# Side-chain changes in a nanobody against the sulfur relay protein TusB/DsrH

The surface covered by this nanobody lies on the Acinetobacter sulfur relay protein TusB/DsrH, and consists of a helix near the end of the chain together with neighboring strands and loops. Every structure and every verdict on binding here came from computation, not from experiment.

Target sequence: MENQIYLIQSDYLKTQIHLSSLSQIADKTDPIILMGEAALHYNSSSLHIFENVYVLQADKLLVNMEMLPSNLKFIDYQQFAKIILQSKHCIRLN

Starting nanobody, a 123-residue VHH: QVQLVESGGGLVQAGGSLRLSCTASGRTSSILIMAWFRQAPGKERDRVSAILISDGSTWYHDSVKGRFTISRDNAKNTVYLQMNSLKPEDTAVYYCAADASDPSGLLPPDWYWGQGTQVTVSS

Backbone model:
Amino acid sequence: MENQIYLIQSDYLKTQIHLSSLSQIADKTDPIILMGEAALHYNSSSLHIFENVYVLQADKLLVNMEMLPSNLKFIDYQQFAKIILQSKHCIRLN
Amino acid sequence: QVQLVESGGGLVQAGGSLRLSCTASGRTSSILIMAWFRQAPGKERDRVSAILISDGSTWYHDSVKGRFTISRDNAKNTVYLQMNSLKPEDTAVYYCAADASDPSGLLPPDWYWGQGTQVTVSS
């Protein structure tokens, strides 16, 4: 079973718009990867329905560890590559 | 910072075989995945196969499983795509791609692309 992967690489404000759209169109099992400024939305209510939300270790300082949602995981570059490998389609939202 | 050069394309009759090569240069230690994509006229570019550099795990599009094999030679920074039992629908420009990390750690991983090599399968 091949999921679509969503890479959210937009600035803070544009990310809010992307997440609202994703909550309506993406499947709950689709991996969501928040990169750069997008990681500041780590606790957005739009992400609650998704089973797998990822933030790169390089962006860890943007996340409050005391308020970490249960569906959010940190990944290094090798784990990122494995997630990308497993999917036919990778959709980048800039 | 990563350059990719493809070779091995050409004209072949249906049922034949070709082997594509892609050699990486530059900051090759940053490469996480190497992949082959193809684009037929009027169609979008699709991923055909990929290989994870760290452990050699592979992925194949359903349309090529059992016919195509991706492999690597890390000493030469080269990946290969062995294409057997070729069909006219395999006709496309084949691109090598690499997803590589940023050495500073400040930027997300990004894709580098080769120039492409034409594969034409005649009936």

Positions are numbered sequentially along each chain, not by an antibody scheme. Each mutant was made from the working design, meaning the best one up to that point, and compared with it. Changes were always in the binder, mostly in its complementarity-determining loops (CDRs).

## D to Y at position 110

The starting nanobody could not be placed reliably on the target, so the contacts of D110, in CDR3, were unknown. The mutant was a better predicted binder and became the working design. Y110 lay against the target's I84. An aromatic ring can cover a hydrophobic side chain without the cost of burying a charge, which probably helped the binder settle.

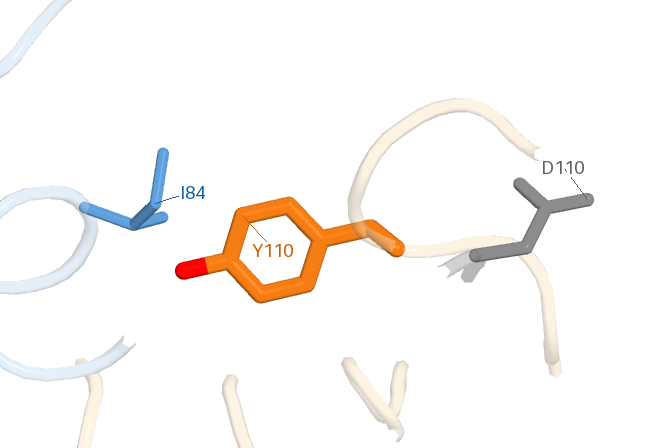
D to Y at position 110 beside the target's I84, with the old binder overlaid on the new pose, the old side chain gray, the new one orange and the target blue. In every panel, a dashed line is a polar contact in that particular model; the text counts only contacts that most of the models share.

## S to G at position 104

S104, in CDR3, had no lasting contact with the target. Glycine left predicted binding about the same and was not kept. It also stayed off the surface. The binder's P108 gained a backbone hydrogen bond to the target's Q9 and packing with M35 and Y77, while its D102 lost a backbone bond to Y77. The loop appeared to rearrange without net benefit.

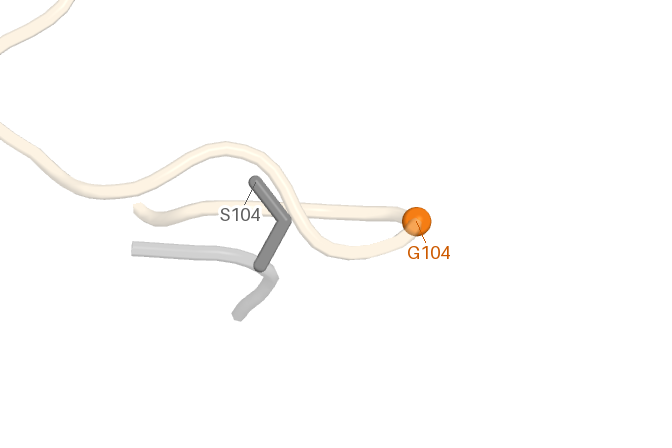
S to G at position 104, old binder overlaid on the new pose, with no target residue near enough to draw.

## G to S at position 105

The backbone of G105, in CDR3, hydrogen-bonded to the target's Q9. The change was computed to be neutral, so glycine stayed. Serine lost that bond, while the binder's P109 came against the target's C90. The gain may have offset the loss, or the bond may have contributed little.

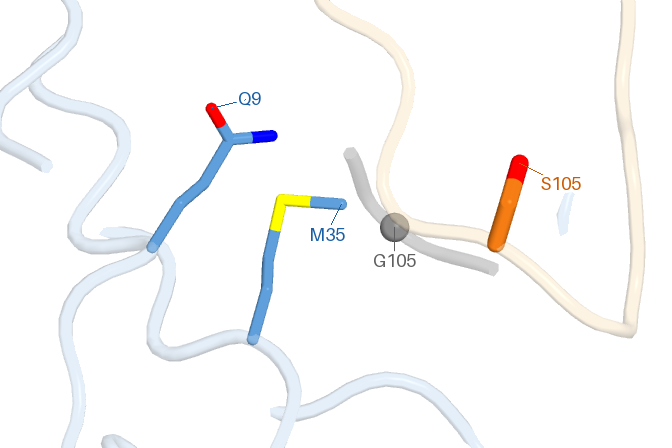
G to S at position 105, with the target's Q9 and M35.

## D to L at position 99

D99, early in CDR3, only grazed the target's I84. Leucine was computed to be highly favorable, and this mutant became the working design.

L99 nestled against both F80 and I84 on the target helix. Further along CDR3, L107 gained a backbone hydrogen bond to the target's Y77 as D102 lost one, P108 met M35, and P109 moved from L7 to Y77. The likely reason for the gain was a better chemical match. A carboxylate gives up water and gets little back from a nonpolar patch, whereas leucine shields that patch from solvent.

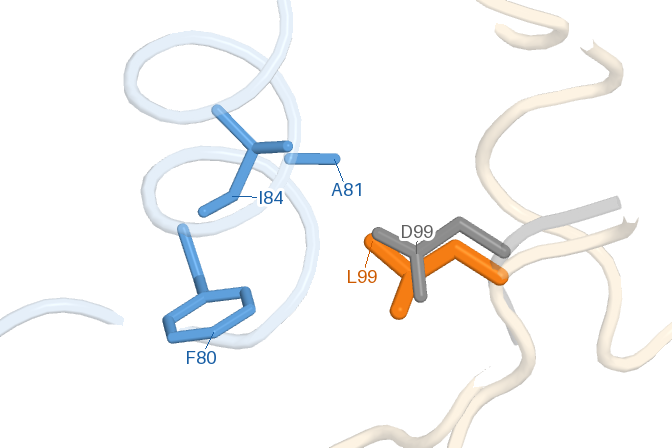
D to L at position 99, with the target's F80, A81 and I84.

## W to G at position 111

W111, in CDR3, made only marginal contact with the target's I84. Removing its side chain gave a better predicted binder, and the change was carried forward.

G111 had no steady contact, but the framework residue R47 now rested on the target's L85. The backbone bond from the binder's L107 switched from Y77 to Q9, its P108 moved from M35 to R92, and its P109 left Y77. Losing a bulky ring and gaining backbone freedom may have let the neighboring residues seat better.

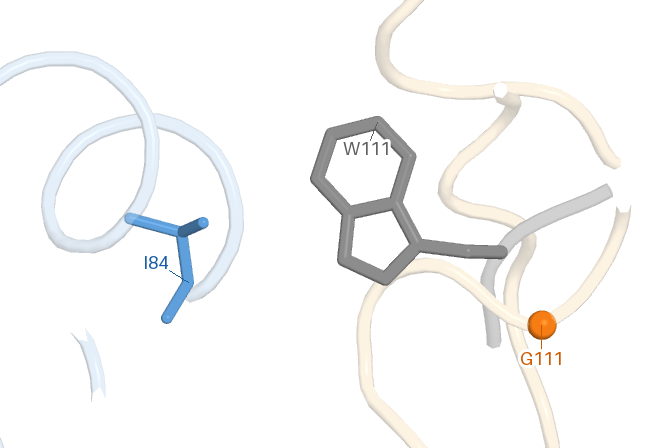
W to G at position 111, with the target's I84.

## D to E at position 102

In the working design, D102 of CDR3 formed a backbone hydrogen bond to the target's Y77. Predicted binding hardly moved with glutamate, and aspartate was retained. E102 merely brushed Y77, which suggested that the interface depended little on this bond.

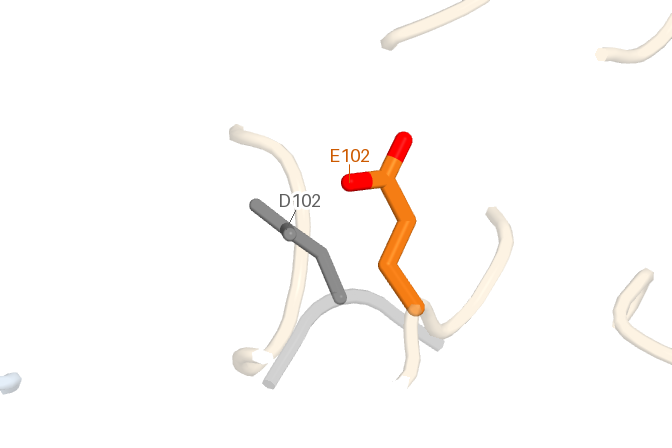
D to E at position 102, old binder overlaid on the new pose, with no target residue in drawing range.

## S to F at position 57

S57, in CDR2, lightly touched the target's L85. Phenylalanine was computed to be unfavorable and was discarded. Yet F57 packed against the target's K82, L85 and Q86, and the binder's A50 also reached L85. The contacts did not explain the result, though a nonpolar ring may be a poor partner for the polar ends of lysine and glutamine.

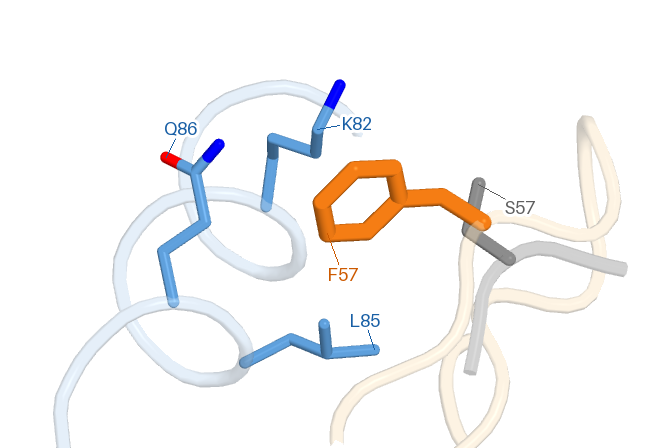
S to F at position 57, with the target's K82, L85 and Q86.

## L to A at position 106

L106, in CDR3, hydrogen-bonded through its backbone to the target's R92. The alanine mutant was neither a better nor a poorer predicted binder and was set aside. A106 lost steady contact, but the binder's P108 took over the backbone bond to Q9 from L107 and traded R92 for M35 and F80. The loop seemed able to compensate with another, comparable arrangement.

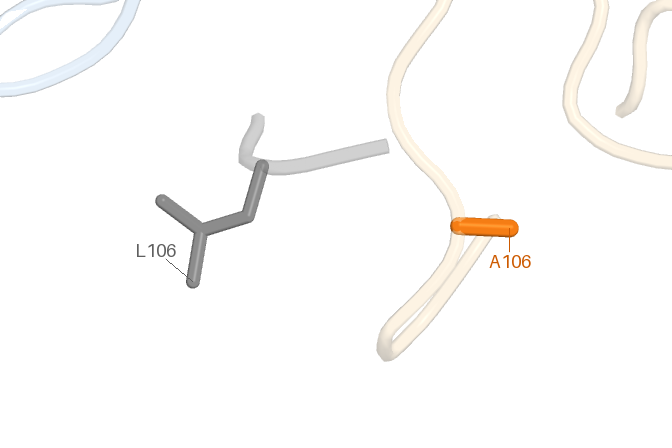
L to A at position 106, old binder overlaid on the new pose, with no target residue close enough to show.

## Y to A at position 110

Y110, in CDR3, rested on the target's I84. Cutting it back to alanine produced a far poorer predicted binder, so tyrosine stayed.

A110 no longer held on to the target, and the pose shifted. The binder's L107, P108 and P109 left Q9, R92 and L7 for Y77 and M35. With both aspartate and alanine faring worse than tyrosine, the ring itself probably helped hold CDR3 in place, and simply lacking a charge was not enough.

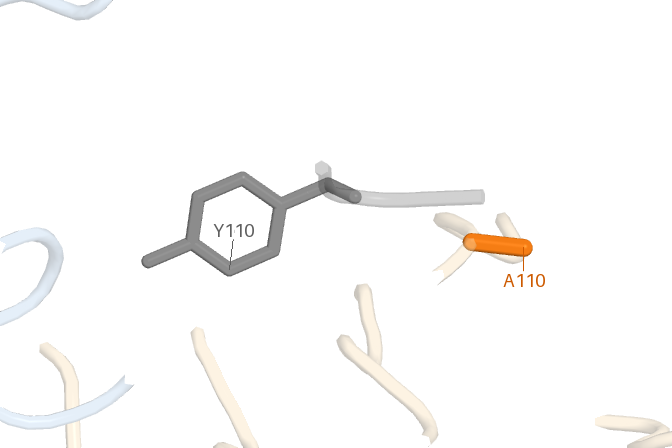
Y to A at position 110, old binder overlaid on the new pose, with no target residue near enough to draw.

## L to Y at position 106

This mutant returned to L106 and its backbone hydrogen bond with the target's R92. Tyrosine made no appreciable difference to predicted binding and was not adopted. Y106 kept the same bond, as a main-chain interaction often can. Together with the alanine result, this suggested that side-chain size mattered little here.

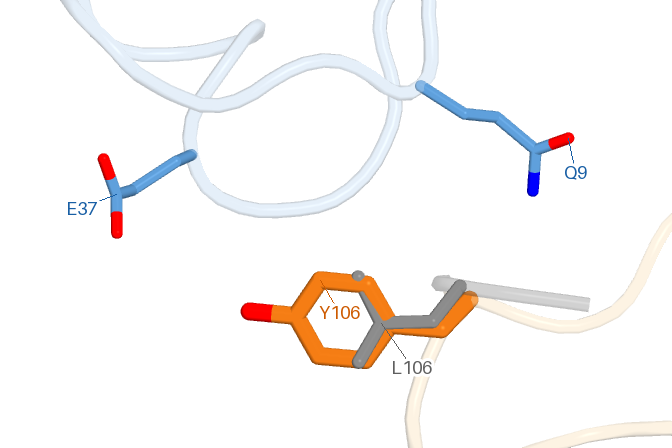
L to Y at position 106, with the target's Q9 and E37.

## S to A at position 104

S104 of CDR3 still had no regular partner on the target. Alanine was computed to be neutral, leaving the working design unchanged. A104 made no steady contact either, although the binder's L106 reached F80, its P109 reached C90, and its L107 lost the bond to Q9. As with glycine, the serine hydroxyl appeared dispensable.

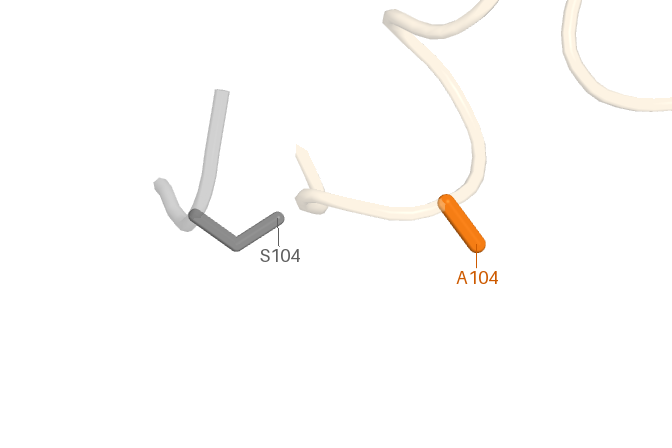
S to A at position 104, old binder overlaid on the new pose, with no target residue in drawing range.

## I to L at position 33

I33, in CDR1, sat against A81, I84 and L85 of the target helix. Its isomer leucine gave a comparable predicted binder and was not kept.

L33 retained I84 and L85 but lost A81. In CDR3, L106 gained the target's Y77 and F80 and P109 gained F80, while L107 lost its bond to Q9 and Y110 left I84. The new nonpolar contacts may have made up for these losses, which would mean that Y110's contact with I84 was not indispensable in every arrangement.

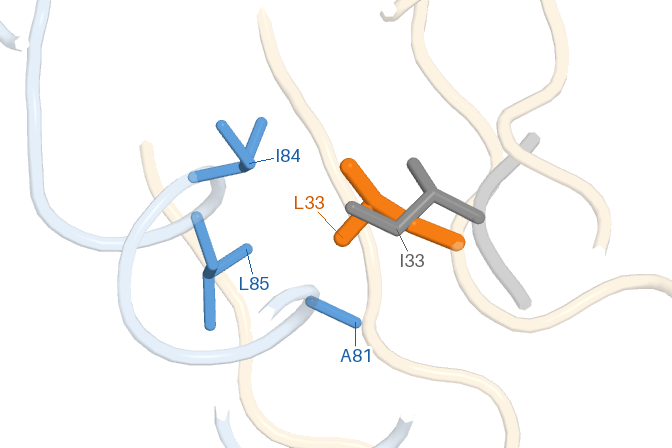
I to L at position 33, with the target's A81, I84 and L85.

## L to Q at position 32

L32, in CDR1, leaned on the target's Y77 and A81. With glutamine, predicted binding was essentially unchanged, and leucine remained. Q32 touched A81 but not Y77, the binder's S54 lost a hydrogen bond to Q78, and its P109 gained C90. Tolerance of a polar side chain suggested a position partly open to water.

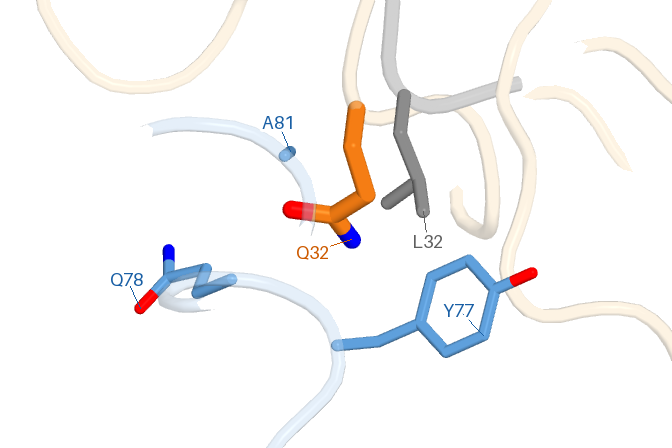
L to Q at position 32, with the target's Y77, Q78 and A81.

## S to T at position 101 and G to R at position 105

Both positions lie in CDR3, where S101 lay against the target's Y77 and the backbone of G105 bonded to Q9. The pair was computed to be favorable, and the double mutant became the working design.

T101 stayed on Y77, while R105 had no persistent contact. Threonine's extra methyl group might have fitted the ring better, or replacing glycine might have stiffened the loop, although serine at 105 had brought no gain. Neither change was tried alone, so neither could be credited.

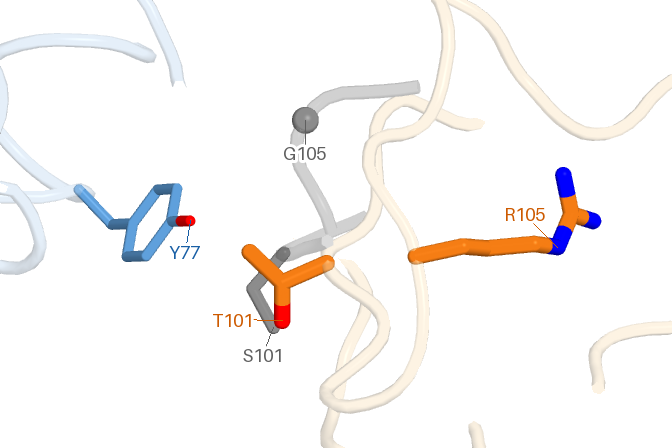
S to T at position 101 and G to R at position 105, old binder overlaid on the new pose, with the target's Y77.

## L to R at position 52 and L to F at position 106

L52, in CDR2, contacted the target's A81, and L106, in CDR3, by now lay against Q9 and M35. Together the changes made a poorer predicted binder, and both were dropped.

R52 left A81, hydrogen-bonded to Q78 and ran alongside K82, while F106 only skimmed Q9 and R92. A positive charge next to the target's lysine could have been costly, as could the lost packing at either position. The double mutant could not separate these effects.

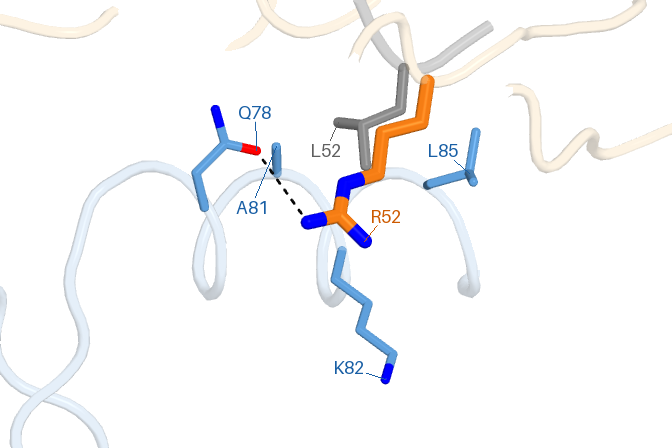
L to R at position 52, with the target's Q78, A81, K82 and L85.

## I to F at position 33 and L to V at position 52

I33 of CDR1 covered the target's A81, I84 and L85, and L52 of CDR2 shared A81. This combination was computed to be unfavorable, so the working design stood.

F33 kept I84 and L85, while V52 touched A81, K82 and L85. The target's K88 gained a salt bridge with the binder's D46, packing with R47 and a hydrogen bond with H61. However, the binder's L32 lost A81, R47 lost its packing with L85, and L107 lost its bond to Q9. Exposed polar contacts may have been poor compensation for a disturbed fit along the helix, but neither change could be blamed alone.

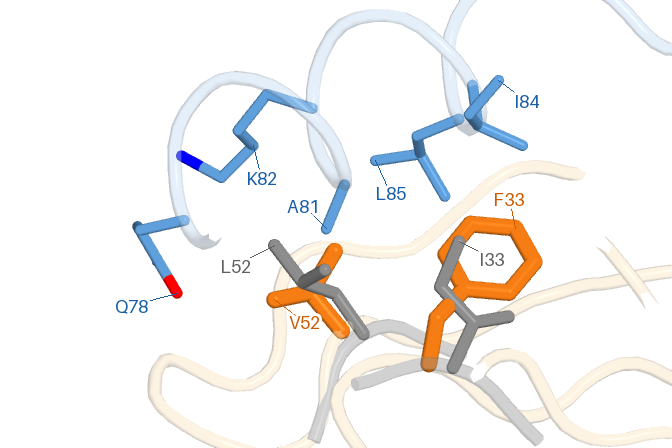
I to F at position 33 and L to V at position 52, with the target's Q78, A81, K82, I84 and L85.

## W to S at position 59

W59, in CDR2, hydrogen-bonded to the target's E2 and spread across L85, Q86 and K88. The serine mutant was a poorer predicted binder and was not carried forward. S59 touched only L85, to whose backbone it made a hydrogen bond. That bond probably could not replace the broad cover of the indole ring and its link to E2.

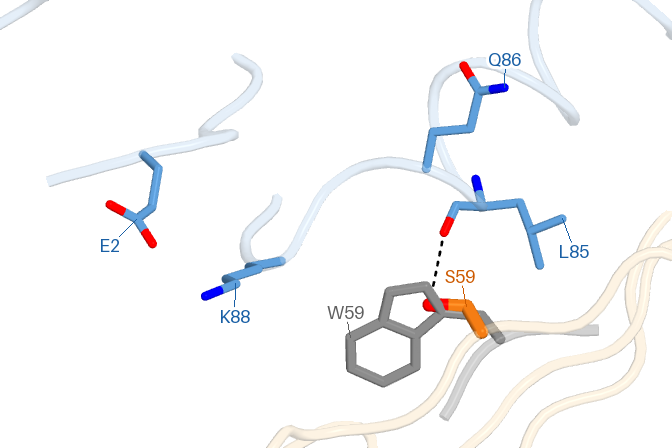
W to S at position 59, with the target's E2, L85, Q86 and K88.

## P to L at position 108

P108, in CDR3, rested against the target's R92. Leucine was computed to be neither favorable nor unfavorable, and proline stayed. L108 kept the R92 contact, and the binder's L107 gained packing with M35, Y77 and F80. Any benefit may have been canceled by the loss of proline's rigidity.

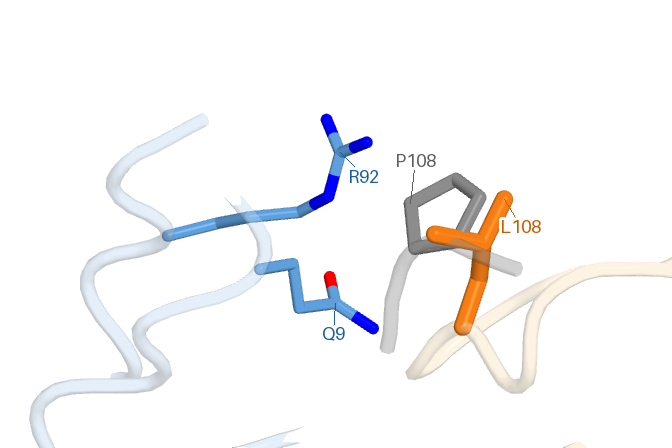
P to L at position 108, with the target's Q9 and R92.

## The best design

The best design overall carried five changes, all in CDR3: D to L at position 99, S to T at 101, G to R at 105, D to Y at 110 and W to G at 111. It was a far better predicted binder than the start, and its interface was modelled with confidence.

Final sequence: QVQLVESGGGLVQAGGSLRLSCTASGRTSSILIMAWFRQAPGKERDRVSAILISDGSTWYHDSVKGRFTISRDNAKNTVYLQMNSLKPEDTAVYYCAALATDPSRLLPPYGYWGQGTQVTVSS

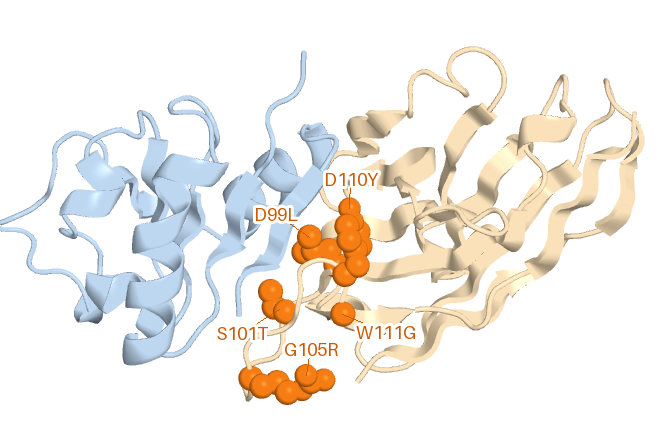
The whole final complex, with the target pale blue, the binder pale orange and the side chains that differ from the start as orange spheres.

## What this target wants from a binder

The predictions favored nonpolar cover for the helix face formed by the target's F80, A81, I84 and L85. The strongest evidence was for leucine at binder position 99 and tyrosine at 110, both against I84. An aliphatic residue at 33 and leucine at 52 completed this cover, with L32 and T101 on the target's Y77.

Around that core, the predictions favored a broad tryptophan at 59 and glycine over tryptophan at 111. In the final model the binder's R47 hydrogen-bonded to the target backbone at I84, L85 and S87, and its S54 bonded to Q78, though neither was varied. Binder residues 106 to 109 reached the target's L7, Q9, M35, C90 and R92. Single changes at 102, 104, 105, 106 and 108 had little predicted effect, while threonine at 101 and arginine at 105 were favored as a pair.

The predictions argued against aspartate at 99 or 110, a small side chain at 59 or 110, phenylalanine at 57, and the paired changes that replaced L52. They favored side chains matched to the hydrophobic helix face over simply adding contacts at its polar rim.